# Tuning a minibinder against a bacterial ArsR-type protein

One arginine stood out on the target, a bacterial HTH arsR-type domain-containing protein: it offered the starting binder both a charge to pair with and a long side chain to lean on.

Target sequence: MNSLAEILSSKIRAEIFRLLFGVSDKALHMRDIERRSGFAIGTIQGALKKLSNLDLVLKEIDGNRTYYRANKNHPLYGDIHNLVLKTTGLVDVLKSALDTKKIKLAFVFGSFAKREEIAESDIDIMVIGGLGLRDVTKLLSNTEGKILREINPHVFSENEFIKKNKEQDHFISQVVSGAKIFIIGSNDELKTMVG

Starting 89-residue minibinder: GKLTEEELIEINVKAMLEAGDSNFVVALAELDPEFKELAKAAKEVADNPDSEENRRKFVEAMSEEQRKSFARILQLRYMFAMEDKKDEQ

Structure prediction before any mutation:
């Protein structure tokens, strides 16, 4: 739980990053940040000012209200996003749900992995192994409730995936070459499988 | 000549350990349990901060992707340190 705070050397930074750089990309009002983080508003104001000075957080005005959002154009955005996902349990929850020897590789791809997602975006996950779509969907059923996002599984056997990659299938080629967040296995293992 | 990426990481890890910041190194390495050998190497660094061999082993245990990620997180921490220092004026 406190790994993000140790990595960021600040409990308030960790909470702001969890709220703004994680699964949700919504802009939040100061009071929303206060309520959900549990820190006093003055402490939050100070922390947000520093993050804005570093161009990590953007201030948005809507009427009389001020909202804050992660700056997705920041060069470090992707690294921070991955850090938050790993430390707030998304990766761990997915790994626990998919922890079976029948799965060889599993990874998040698409807009979520590219850091282009919107608030309602599905989480696209590739699953390669010995299970079919029905089995994978069953494994993930509890996870969707925990993270309040739909998970869109793309399920292949190892042979199926290798065949489609050899055929230079447009979708598979983009997945292999694109950004990925691994849940089961690694990029080296993927390269070995398709090489 | 110019320092390699590996040498830069080793120098920064040494500086952090001398400042007493061993929890960051361990926390970052433990973030991805797939890389148990990296986490083990990070704990060995934390347990004996003066060991040049342990620091070298930690950096050598990293993949190229891990080294890039580590360097970017180090950059982030440096940015925070500089911003926080402005408040001490």

That arginine, target R13, met binder helix 5, while binder helix 2 lay against target E6, I7 and their neighbors. Every structure and outcome here reflects a computed picture of the interface, and none was measured at the bench.

## 1. E34D and Q75M

According to the prediction, E34D with Q75M made the binder no better or worse at holding the target. In a binder loop, the shorter D34 traded packing against target S186 for a hydrogen bond, while M75 on helix 5 lost contact with target L76. The starting design remained the baseline.

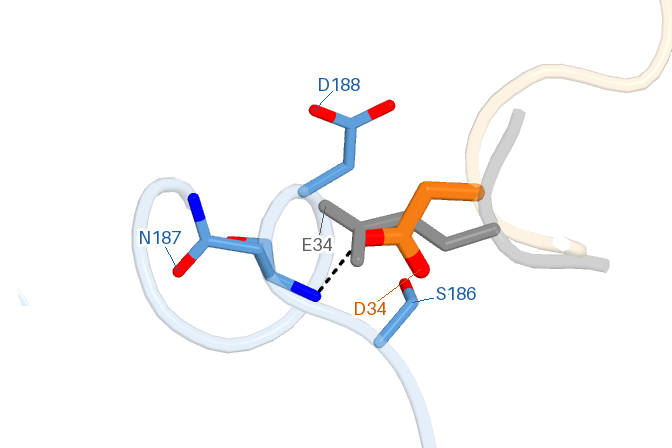
E34D near target S186, N187 and D188, with the old binder overlaid on the new pose (old side chain gray, new orange, target blue). Throughout, dashed lines are the polar contacts of just the one model drawn; only those that persist from model to model count as bonds in the text.

## 2. Q75L and D84W

Relative to the baseline, Q75L with D84W seemed to leave predicted complex formation unaffected. Binder L75 only grazed target L76. On helix 5, W84 gave up salt bridges to target R13 and K50 but packed against both, plus A47 and L51, so added burial may have offset the lost charge pairing.

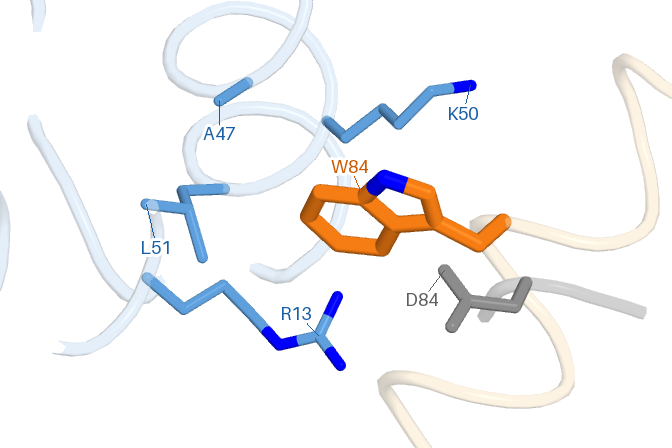
D84W among target R13, A47, K50 and L51.

## 3. L31I and E44A

With L31I and E44A, modelled binding held steady. The branched I31 on binder helix 2 kept target T87 and exchanged L83 and K86 for S3 and I7, apparently an even trade. Binder position 44, on helix 3, had no lasting contact either way.

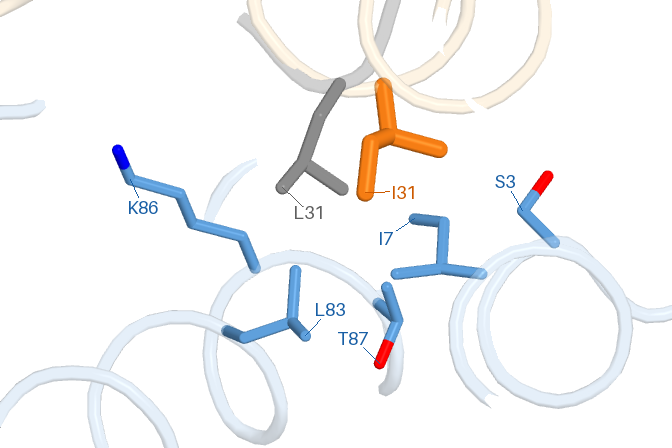
L31I with target S3, I7, L83, K86 and T87.

## 4. N23D and F80L

Once N23D and F80L were made, recognition was expected to continue unaltered. Binder position 23 still just brushed target E6. On helix 5, F80 had touched target R13, F17, L51, L54 and L56, whereas L80 kept only R13 and binder L76 picked up target F17. The ring therefore looked dispensable.

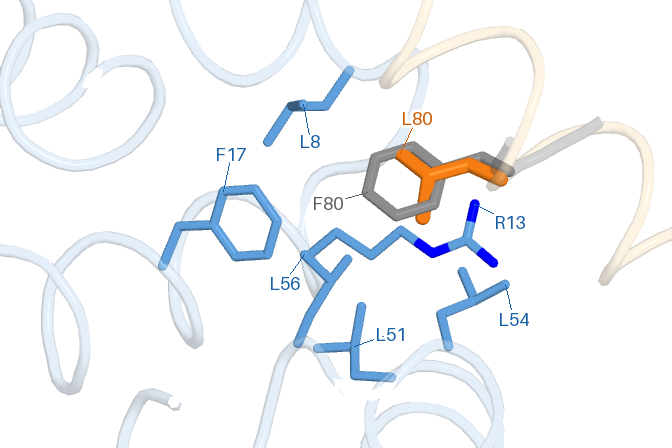
F80L with target R13, F17, L51, L54 and L56.

## 5. R77M and E83I

R77M with E83I weakened predicted binding. Binder R77, on helix 5, had donated hydrogen bonds to the backbone of target E6 and I7; methionine's side chain cannot, and simply rested on I7. Binder I83 kept target K50 and L54 but lost N53, hydrogen bond included. Either substitution could have been responsible.

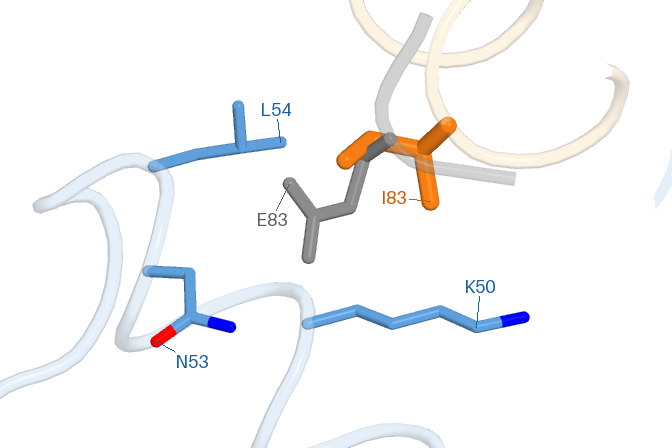
E83I beside target K50, N53 and L54.

## 6. F24R and D84W

The modelled complex bearing F24R and D84W was likely no tighter or looser than the baseline. On binder helix 2, R24 retained packing against target I7 and added hydrogen bonds to E6 and S9. Binder W84 again replaced salt bridges with packing. Losses elsewhere, including the bond from binder R77 to target E6, may have cancelled any gain.

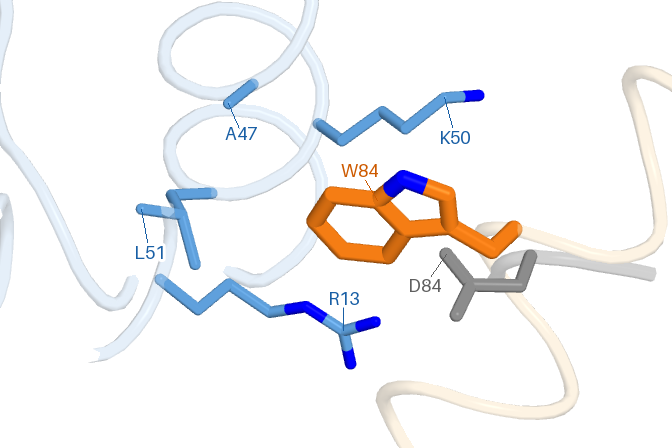
D84W next to target R13, A47, K50 and L51.

## 7. N23R and D87P

By the prediction, N23R with D87P left the binder's grip about the same. Binder R23 formed a salt bridge with target E6, while proline at 87, at the end of helix 5, removed one with target K50. The two may have balanced, or neither mattered much.

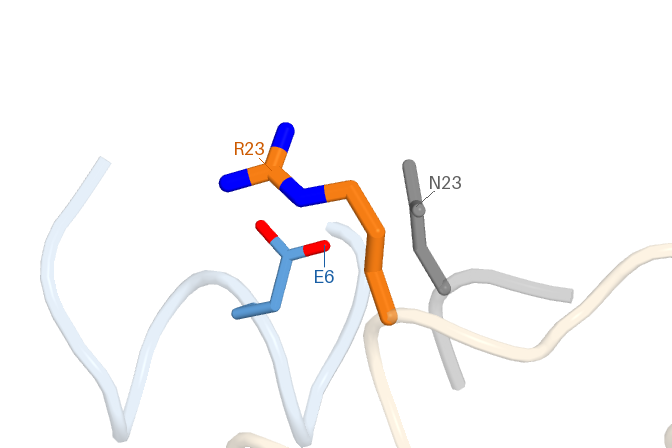
N23R beside target E6.

## 8. E34T and F80E

Compared with the baseline, E34T with F80E appeared to disfavor complex formation in the model. Binder T34 left target S186 and barely reached K95. Binder E80 formed a salt bridge with target R13 but lost the hydrophobic contacts. Leucine had shed those without penalty, so the likelier cost was placing a charge beside a greasy patch, although E34T was not ruled out.

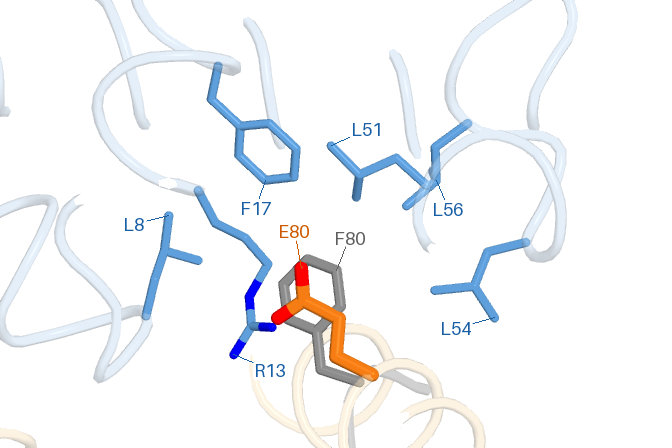
F80E with target R13, F17 and nearby leucines.

## 9. F24W and F35D

With F24W and F35D, predicted binding improved, and this variant became the baseline. The direct contacts explained little: binder W24 only skimmed target E6 and I7, and loop position 35 had no stable contact before or after. Binder A27 and E30 both gained contact with target S3, suggesting that helix 2 had settled differently.

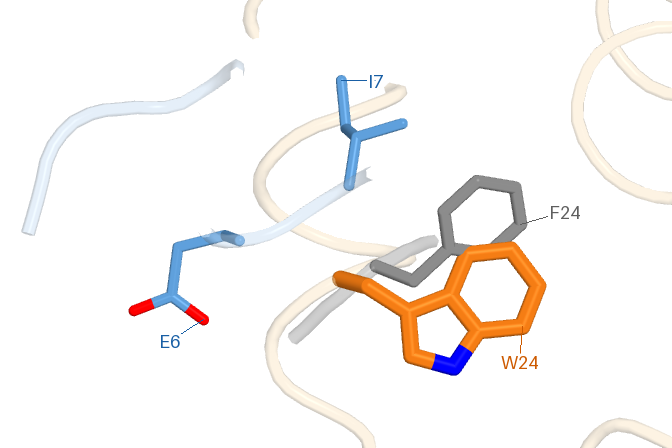
F24W near target E6 and I7.

## 10. L76G and F80Y

Once L76G and F80Y were introduced, recognition was predicted to deteriorate sharply. The variant could not be placed reliably, so its contacts were unknown. Binder L76 had rested on target L76 and I80; glycine removes that side chain and tends to destabilize helices. Tyrosine also added a hydroxyl at a position facing mostly nonpolar residues, and either change could have hurt.

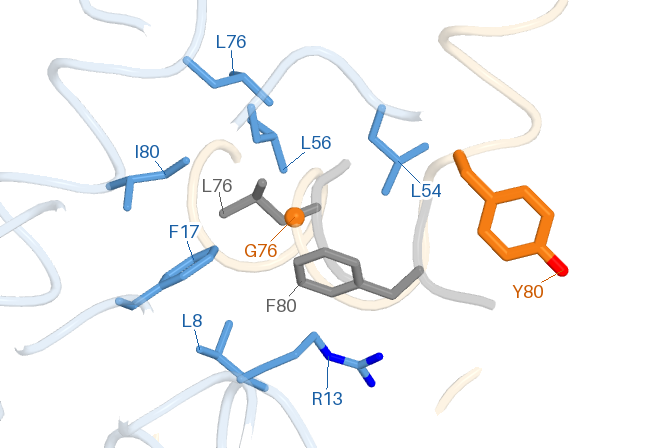
L76G and F80Y overlaid on the earlier design's pose, with target R13, F17, L76 and I80.

## 11. E30R and E83K

E30R with E83K left computed binding essentially unchanged. On binder helix 2, R30 exchanged a hydrogen bond to target S3 for a salt bridge with E6. Binder K83 lost target N53 but still lay against K50 and L54, suggesting that a long, flexible side chain mattered more there than the negative charge.

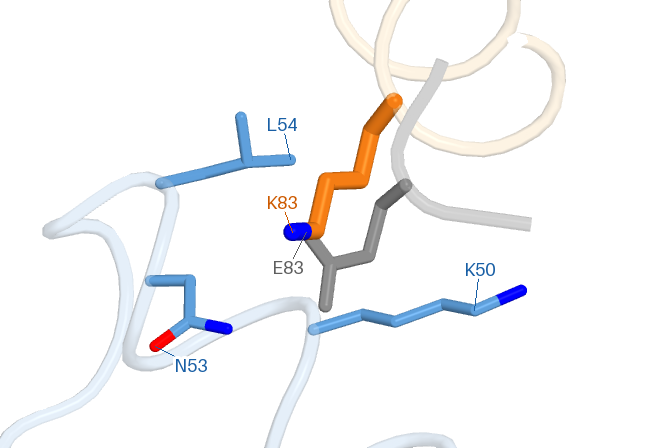
E83K beside target K50, N53 and L54.

## 12. R72K and D84V

The predicted complex with R72K and D84V was probably no different in strength from the baseline. On binder helix 5, K72 preserved arginine's charge and its packing against target L76 and D79. Binder V84 lost the salt bridges to target R13 and K50 and made no lasting contact, so those bridges looked optional.

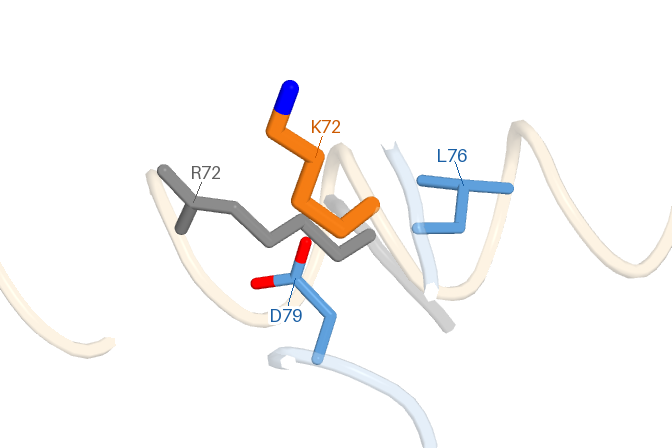
R72K against target L76 and D79.

## 13. R77G and F80W

According to the model, R77G with F80W made the binder far worse at holding the target. Glycine erased binder R77's hydrogen bonds to target S9 and the I7 backbone. Binder W80 kept target R13, F17 and L51 and reached L8, but lost L54 and L56. Lost anchoring, a floppier helix and excess bulk were all plausible causes.

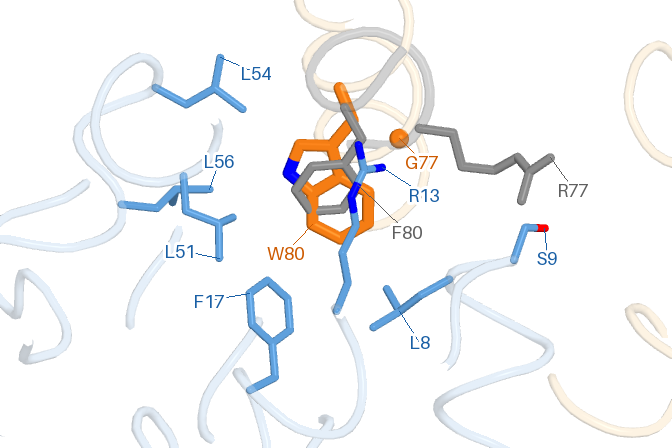
R77G and F80W with target S9, R13, F17 and nearby leucines.

## 14. A19D and F80L

Against the baseline, A19D with F80L seemed to favor predicted complex formation, and both were carried forward. Binder position 19, on helix 1, had no stable target contact either way. Binder L80 again kept only target R13, while binder L76 gained target F17, W24 settled on target I7, and R72 bonded to the backbone of target P75. F80L had been neutral alongside N23D, so the gain may have depended on A19D or the changed baseline.

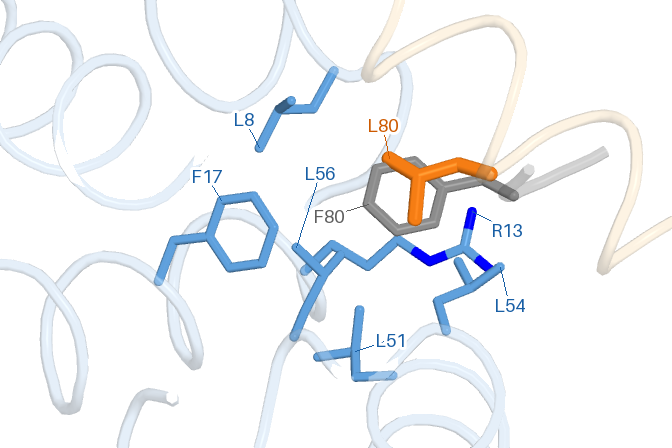
F80L among target R13, F17, L51, L54 and L56.

## 15. R77Y and L80W

With R77Y and L80W, computed binding weakened greatly. Binder Y77 lost the hydrogen bonds to target I7 and S9, merely grazing the latter, and binder W24 lost its packing on target I7. Binder W80 added target L8, F17 and L54 to R13, yet the wider contact did not rescue the variant. Arginine loss and tryptophan bulk again could not be separated.

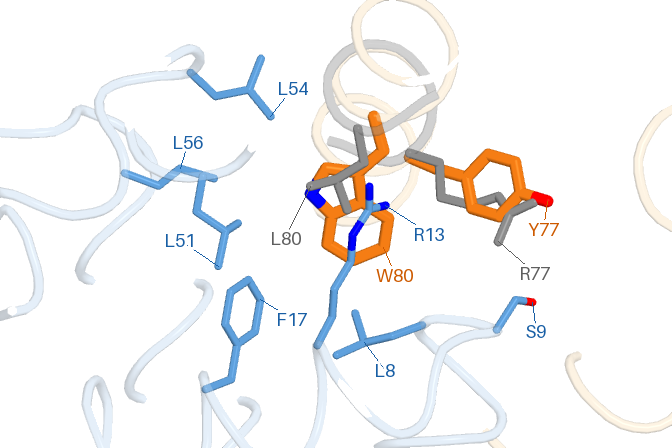
R77Y and L80W with target L8, S9, R13, F17 and L54.

## 16. L31F and E83I

After L31F and E83I, recognition was expected to deteriorate. The larger binder F31 kept target I7 and K86, gained S3 and T87, and lost L83. Binder I83 again lost target N53, but lysine had done so harmlessly. Isoleucine's short, beta-branched shape, less suited to a helix, was thus a better suspect, though it was never tested alone.

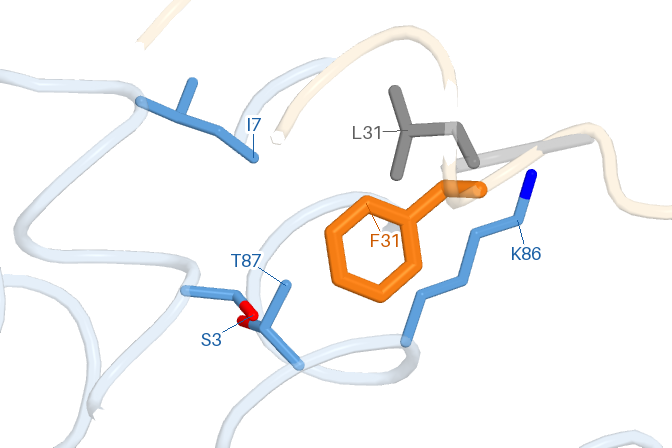
L31F with target S3, I7, K86 and T87, the old binder overlaid on the new pose.

## 17. L17K and F70L

L17K with F70L strengthened predicted binding, and both were kept. Neither binder position, on helices 1 and 5 respectively, held a target contact before or after. Binder L31 shifted from target L83 to T87, and binder A27 lost target I7. These contacts did not explain the gain, which may have arisen within the binder's own fold.

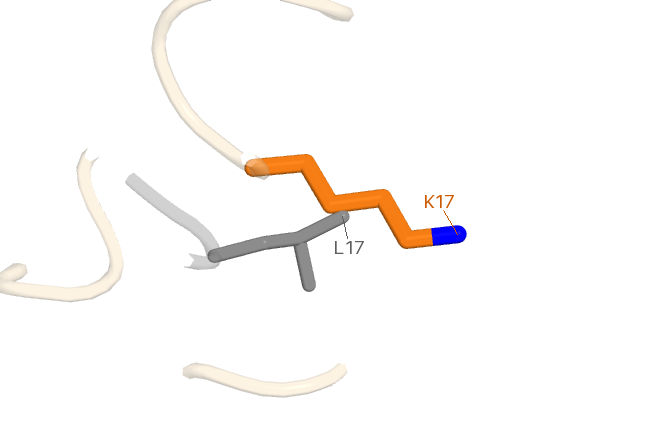
L17K, with no target residue close enough to draw.

## What the predictions favored

The best design carried L17K, A19D, F24W, F35D, F70L and F80L. It was predicted to bind far better than the start, with a confidently modelled interface.

Final sequence: GKLTEEELIEINVKAMKEDGDSNWVVALAELDPEDKELAKAAKEVADNPDSEENRRKFVEAMSEEQRKSLARILQLRYMLAMEDKKDEQ

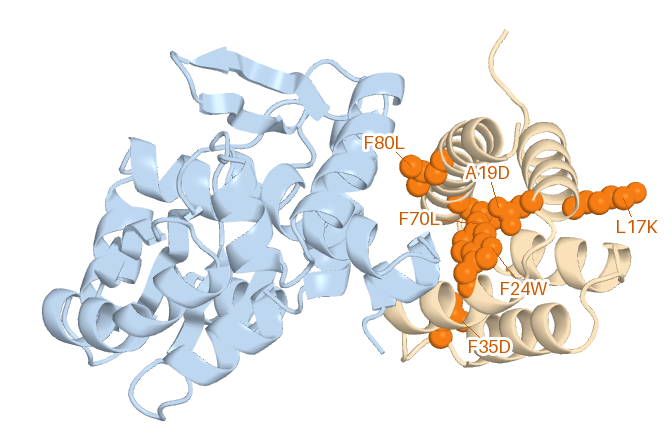
The final complex, with the target pale blue, the binder pale orange and side chains that differ from the start as orange spheres.

Binder helix 5 carried most of the interface. The predictions favored leucine at 76 against target F17, L76 and I80, and arginine at 77 bonding to target S9 and the I7 backbone. Binder position 80 suited a moderate hydrophobe, leucine or phenylalanine, against target R13, and 83 suited a long glutamate or lysine along target K50 and L54. On binder helix 2, nonpolar W24, L28 and L31 covered target I7. Salt bridges from binder 84 and 87 appeared negotiable, and every improvement included a substitution without a stable target contact, so such positions deserved attention too.

Because substitutions came in pairs, individual blame remained an inference. With that caveat, the predictions favored avoiding glycine at binder 76, replacement of R77, glutamate or rings larger than phenylalanine at 80, isoleucine at 83, and possibly phenylalanine at 31.